Editing a minibinder against a putative phosphatase/kinase

Our target is a putative phosphatase/kinase, with this sequence: MTASTKFVPSRSTVGFWSQIGVPPRGRKLHEAIEAGFDYATYQKLANVTGIEKKELARITNIKSATLSRRAKDGKFSSEESDRLYRYAEVYNASLRLFEDDELKAFQWMHNPVKALGYVAPSDMLKTSAETEEVLSVIGRLEHGVFN

We start from this minibinder: MKLTRTELRELFSRYLDLIDESIPEGVDEEKFKKVLAKNAPEEEREVLLKIYENYKEYRKEQNQ

Predicted starting complex, target first:
């Protein structure tokens, strides 16, 4: 009998954010971005999403020389970390939009979208305003599907 | 007419601007059918009409 109203959040600890080592929200997230992500976070993000490391650097505006320095002994700057977080946020939202179909989510996110002026969502990470527009589009698409 | 939910969302993504533009204009079902006749291939029109009606109702609920 499944009449119980008990909620068991067994999946929240093995989710996307845990896989890349980023706090999912709150003060810990804000502190992590301000302190700067470790290079390991960058590696995990590329591995989990399947994006090429050079392409991730391009869309988050991390120069090749800077990426090399971060790989050796550094943390990303707060601005770099914020842009990496924005990519992760859009990717995670795209996964939910496509019900964890990684191929469809990746393809939608990295190809031009008409409603965004024929710009790929992954190319809209330079400002928070652009990223919020992408997230708004995702939300609208989620609510247009009939049951 | 047997699209999965993710396929419906892919289709909606291609027509989101058309649908969003039509809602503030108060376009009813019959007028939107005419919009679809000019902008979408025949095989997509019935599904897009259903998406439009569902999304329009959602937007009404959000605006209260």
């Amino acid at each position: 009998m499944t009449a119980s109203t008990k909620f068991v959040p067994s999946r929240s600890t093995v989710g996307f954010w845990s896989q890349i080592g980023v706090p999912p929200r709150g003060r810990k997230l804000h502190e992590a971005i301000e302190a700067g992500f470790d290079y390991a976070t960058y590696q995990k993000l590329a591995n989990v999403t399947g994006i090429e490391k050079k392409e991730l650097a391009r869309i988050t505006n991390i120069k090749s020389a800077t990426l090399s320095r971060r790989a050796k002994d550094g943390k990303f700057s707060s601005e770099e970390s914020d842009r990496l977080y924005r990519y992760a946020e859009v990717y995670n939202a795209s996964l939910r939009l496509f019900e964890d179909d990684e191929l469809k989510a990746f393809q939608w996110m990295h190809n031009p979208v008409k409603a965004l002026g024929y710009v790929a969502p992954s190319d809209m990470l330079k400002t928070s305003a652009e990223t919020e527009e992408v997230l708004s589009v995702i939300g609208r698409l989620e609510h247009g599907v009939f049951n | 007419m047997k699209l999965t939910r993710t396929e419906l969302r892919e289709l909606f993504s291609r027509y989101l601007d058309l649908i969003d533009e039509s809602i503030p204009e108060g376009v009813d079902e019959e007028k939107f059918k005419k919009v679809l006749a000019k902008n979408a291939p025949e095989e997509e029109r019935e599904v897009l009409l259903k998406i439009y009606e569902n999304y329009k109702e959602y937007r009404k609920e959000q605006n209260q």

Every structure and every shift in binding here comes from computation, and none from experiment.

Our first trial is R9N. In the binder's first helix, Arg9 hydrogen-bonds to the target's backbone at Leu97 and Glu142 and rests against Val145. Computed binding goes down sharply, and the binder can no longer be placed reliably. Asparagine, short and uncharged, probably cannot reach those backbone groups.

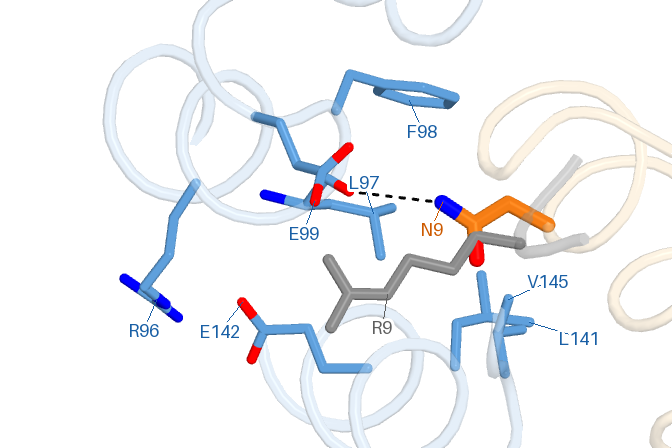
R9N, with the old side chain gray, the new one orange, and target residues including Leu97, Glu142 and Val145 blue. Only one of the repeated predictions is pictured each time, with dashes for its possible hydrogen bonds; the text follows the consensus of the predictions, so the two can differ.

Next comes D17L+Y58T. Asp17 lies against the target's Ala115, and Tyr58, in the binder's third helix, against the target's His143. The result is a predicted loss, with no dependable bound structure. Removing the ring beside the histidine may matter, but we cannot separate the two edits.

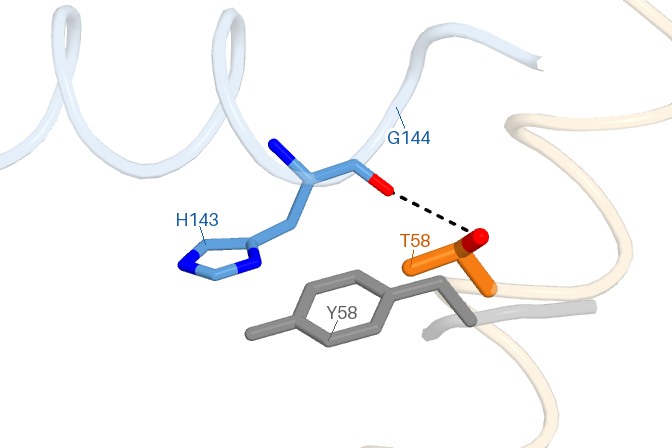
Y58T beside the target's His143 and Gly144.

In L8Y+Y55A, the original leucine touches the target's Val145 and Phe146, and the original tyrosine its Arg140 and Gly144. This variant scores far below the running best, and its placement is uncertain. Crowding at position 8 or a hollow at 55 could be responsible.

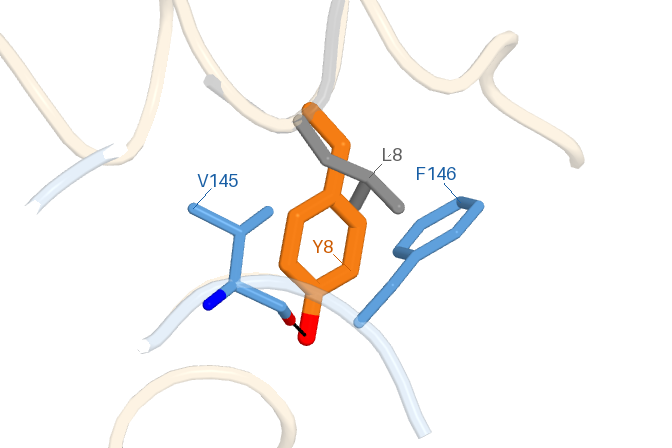
L8Y beside the target's Val145 and Phe146.

Now consider D17G+D20P. Asp17 meets the target's Ala115, while Asp20 forms a salt bridge with the target's Arg140. The pair is computed to be strongly unfavorable, and no convincing complex emerges. Glycine and proline both tend to destabilize helices, which may compound the removal of arginine's charged partner.

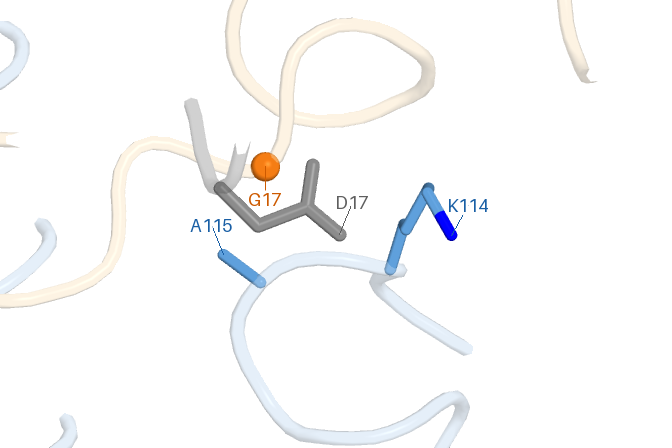
D17G near the target's Lys114 and Ala115.

S13M replaces a first-helix serine that hydrogen-bonds to the target's Trp108 and touches its Leu141. Computed binding goes down. Methionine contacts both residues and the target's Phe98, but the hydrogen bond disappears and the binder's Thr6 rearranges its contacts. Extra nonpolar surface apparently does not make up for that, so we still hold the starting design.

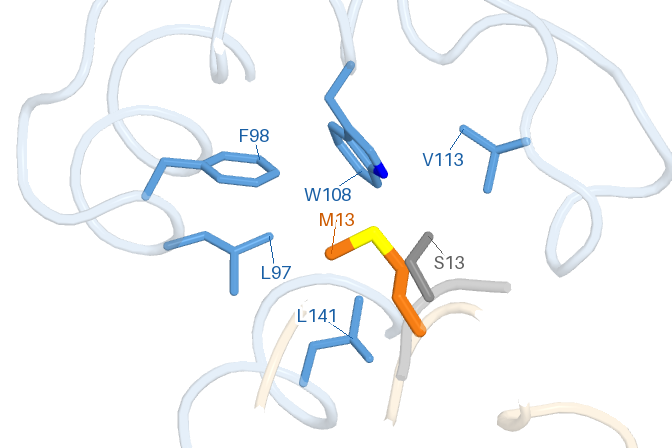
S13M among the target's Phe98, Trp108 and Leu141.

We turn to L8Q+K31E. Leu8 rests on the target's Val145 and Phe146, whereas Lys31, in the binder's second helix, makes no lasting target contact. We get a predicted gain, and both edits enter the running best. Glutamine keeps leucine's contacts and adds a hydrogen bond to the backbone of Phe146, while the binder's Arg9 picks up a salt bridge with the target's Glu99. Those bonds plausibly help, although the distant charge reversal may contribute too.

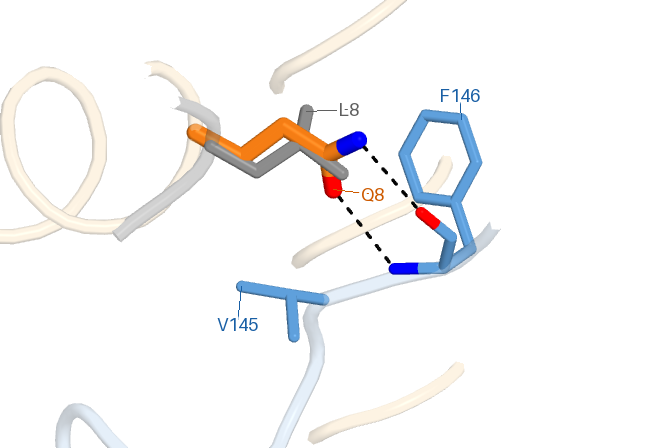
L8Q beside the target's Val145 and Phe146.

K50F+N54S changes the third helix, where Lys50 leans on the target's Phe146 and Asn54 hydrogen-bonds to the target's backbone at Gly144. The predicted loss is large. Phenylalanine still meets Phe146, but serine only grazes this stretch, and the salt bridge from the binder's Arg9 vanishes. Serine may be too short for the backbone bond, though neither edit is tested alone.

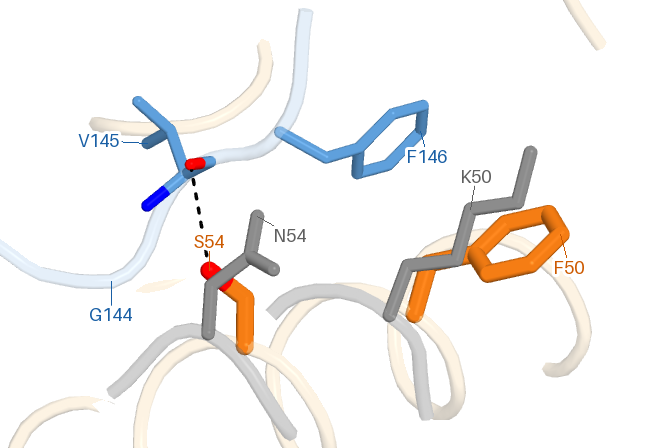
K50F+N54S along the target's Gly144, Val145 and Phe146.

Take R9F+I51H. Arg9 engages the target's Glu99 and its backbone at Leu97 and Glu142, while the binder's Ile51 sits against the target's Gly144 and Phe146. The variant scores far below the running best and has no trustworthy placement. A phenyl ring cannot supply arginine's polar bonds, and histidine may suit isoleucine's nonpolar spot poorly.

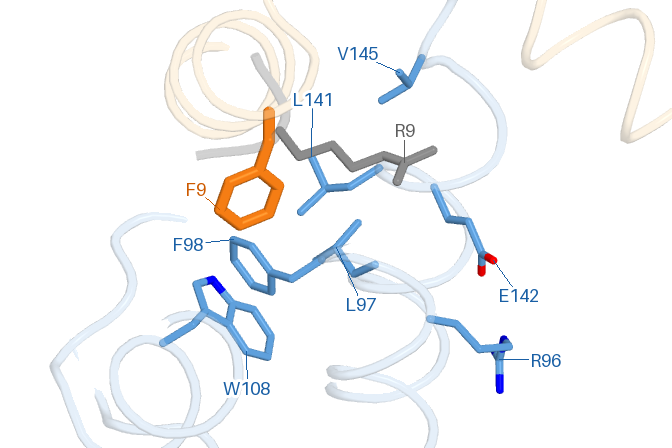
R9F near the target's Leu97, Phe98 and Glu142.

R9K edits that same arginine alone, with its backbone bonds and its salt bridge to the target's Glu99. Computed binding goes up, and we carry Lys9 forward. On the target, lysine keeps the Leu97 backbone bond, gives up the one to Glu142, and forms salt bridges with both Glu99 and Glu142. A flexible positive side chain seems well suited to lying between two acids. Elsewhere, the binder's Asn54 regains a hydrogen bond to the target's Val145 backbone.

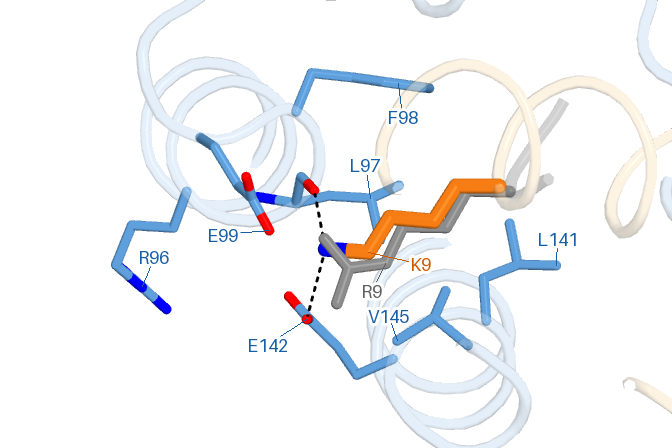
R9K with the target's Leu97, Glu99 and Glu142.

Next is K9W+L16Y+I51L+Y55W. Lys9 links those two glutamates, and Leu16 nestles among the target's Ala115, Val137, Arg140 and Leu141. Ile51 touches the target's Gly144 and Phe146, and Tyr55 its Arg140 and His143. Together the edits are computed to be highly unfavorable, leaving the bound arrangement unresolved. Losing the charge while enlarging three side chains could spoil the fit in several places.

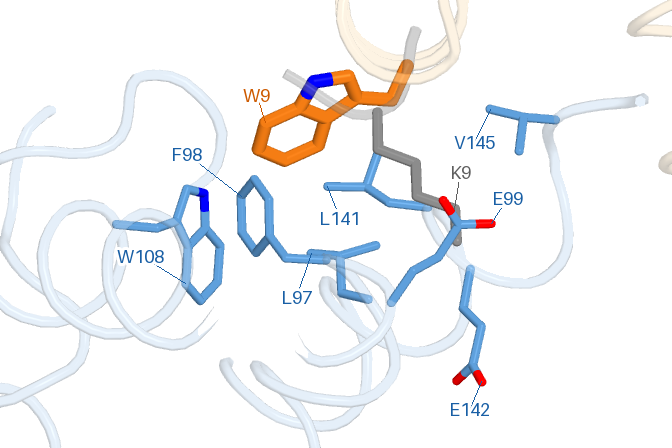
K9W near the target's Glu99, Trp108 and Glu142.

In F12M+R14K+D20E+K50R, Phe12 starts out against the target's Leu141 and Gly144, and Arg14 just brushes its Lys114. Asp20 pairs with the target's Arg140, and Lys50 lies on its Phe146. This combination scores above the running best and replaces it. Each new residue keeps its predecessor's partners, while the binder's Leu16 loses touch with the target's Arg140. All four edits preserve charge or nonpolar character, but the contacts do not explain the gain.

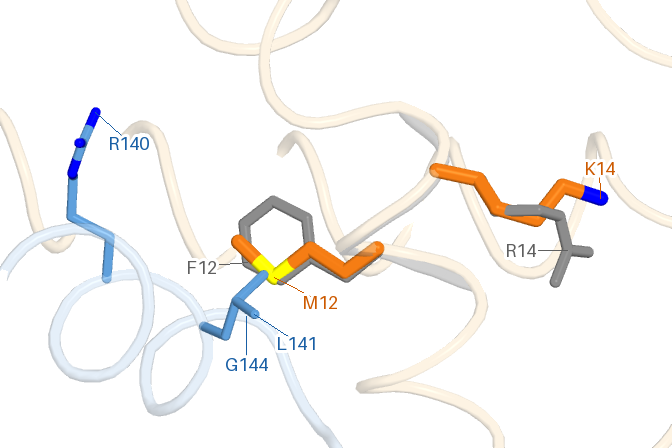
F12M+R14K with the target's Arg140, Leu141 and Gly144.

Now we try K9E+E10D+N54S+Y55V. Lys9 pairs with the target's Glu99 and Glu142, and Glu10 with its Lys104. Asn54 bonds to the target's backbone at Gly144 and Val145, and Tyr55 contacts its Arg140 and His143. Computed binding goes down steeply, without a reliable structure to inspect. An acid between two acids would probably be repelled, and the other three side chains all lose reach.

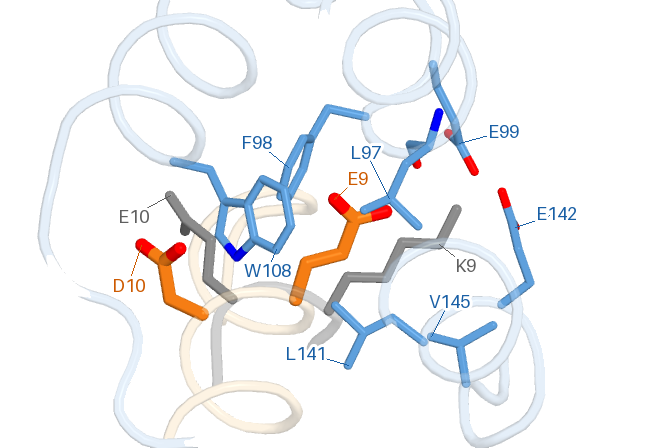
K9E+E10D, overlaid on the running best's bound position, near the target's Phe98, Glu99 and Glu142.

T6V alters a first-helix threonine lying against the target's Phe98, Glu99 and Lys104. Predicted binding is essentially unchanged, so Thr6 stays. Valine has a similar shape and touches the same residues, suggesting that the hydroxyl adds little here.

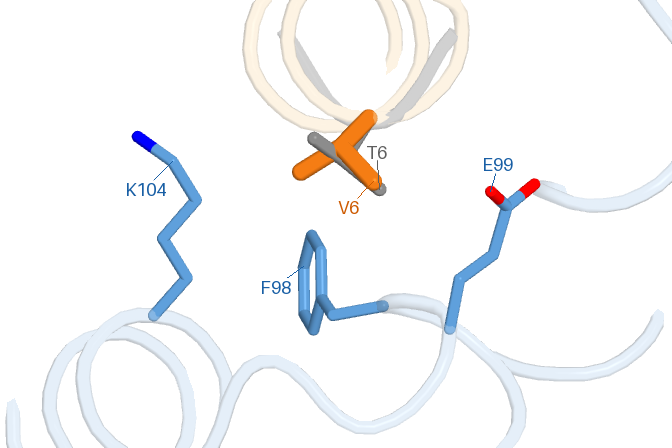
T6V beside the target's Phe98, Glu99 and Lys104.

E21D shortens a first-helix glutamate that has no persistent contact with the target. It scores about level with the running best, and we keep Glu21. Aspartate finds no steady partner either, which is probably why the swap matters so little.

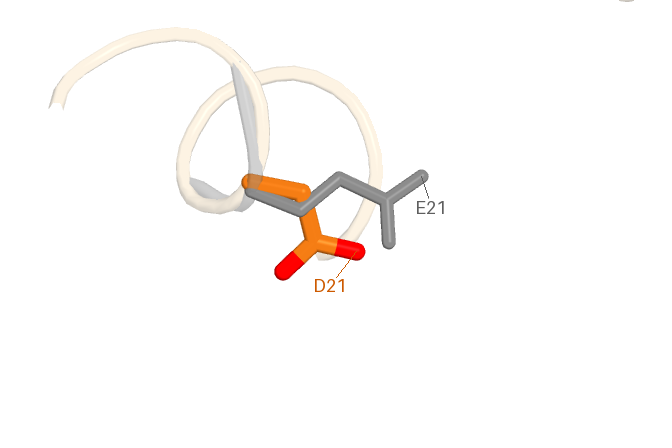
E21D, with no target residue close enough to draw.

Consider R5T+D17E+I51L+N54L. Arg5 forms a salt bridge with the target's Glu99, and Asp17 skims its Lys114 and Ala115. Ile51 rests on the target's Gly144 and Phe146, while Asn54 bonds to the neighboring target backbone. We see a large predicted loss, and the binder's position is in doubt. Threonine cannot keep the salt bridge, nor can leucine's side chain make hydrogen bonds, so either edit might contribute.

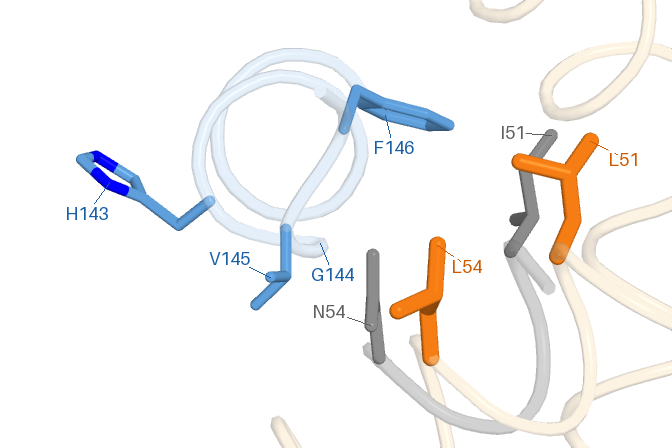
I51L+N54L along the target's His143 through Phe146.

In V47Q+N54H, the third-helix Val47 begins against the target's Phe146, and Asn54 holds the target's backbone at Gly144 and Val145. The pair is computed to be very unfavorable. Glutamine makes only glancing contact with Phe146, and histidine touches Gly144 without either hydrogen bond. Both looser packing and lost bonds are likely costs.

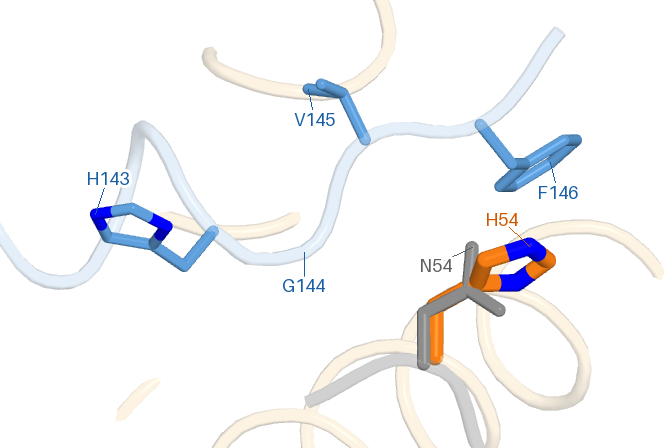
N54H beside the target's Gly144, Val145 and Phe146.

Our overall best therefore carries L8Q+R9K+F12M+R14K+D20E+K31E+K50R. Its computed binding is far above that of the start, and its interface is predicted with confidence.

Here is its sequence: MKLTRTEQKELMSKYLDLIEESIPEGVDEEEFKKVLAKNAPEEEREVLLRIYENYKEYRKEQNQ

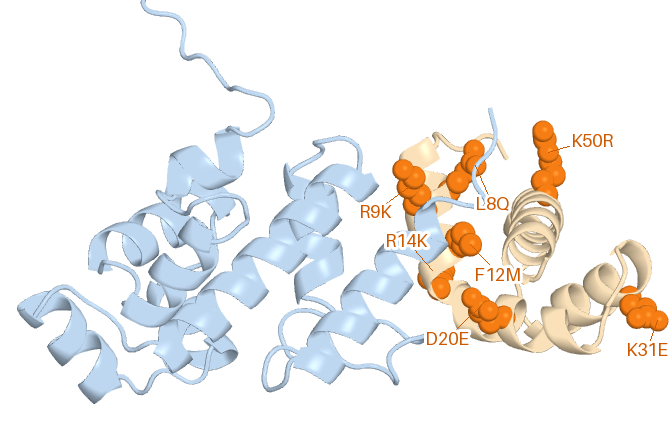
The whole final complex, with the target pale blue, the binder pale orange, and side chains that differ from the start as orange spheres.

So what does this target want? Along the binder's first helix, the predictions favor a long, positive side chain at position 9, preferably lysine, between the target's Glu99 and Glu142. They also prefer a small hydrogen-bonding serine to methionine at 13, beside the target's Trp108. Single edits support both preferences.

The rest leans on modelled contacts and grouped edits. The favored design has glutamine at 8 to reach the target's backbone, and nonpolar side chains at 12 and 16 against its Leu141. The binder's Arg5, Glu10 and Glu20 pair with the target's Glu99, Lys104 and Arg140, respectively. On the third helix, Asn54 hydrogen-bonds to the backbone near the end of the target chain. Val47, Ile51 and Arg50 gather around the target's Phe146, and tyrosines at 55 and 58 lie against its His143.

The predictions tolerate conservative swaps at 6 and 21. They disfavor removing the positive charge at 9, as well as combinations that replace Asn54 or either of those tyrosines, or that put glycine and proline into the first helix.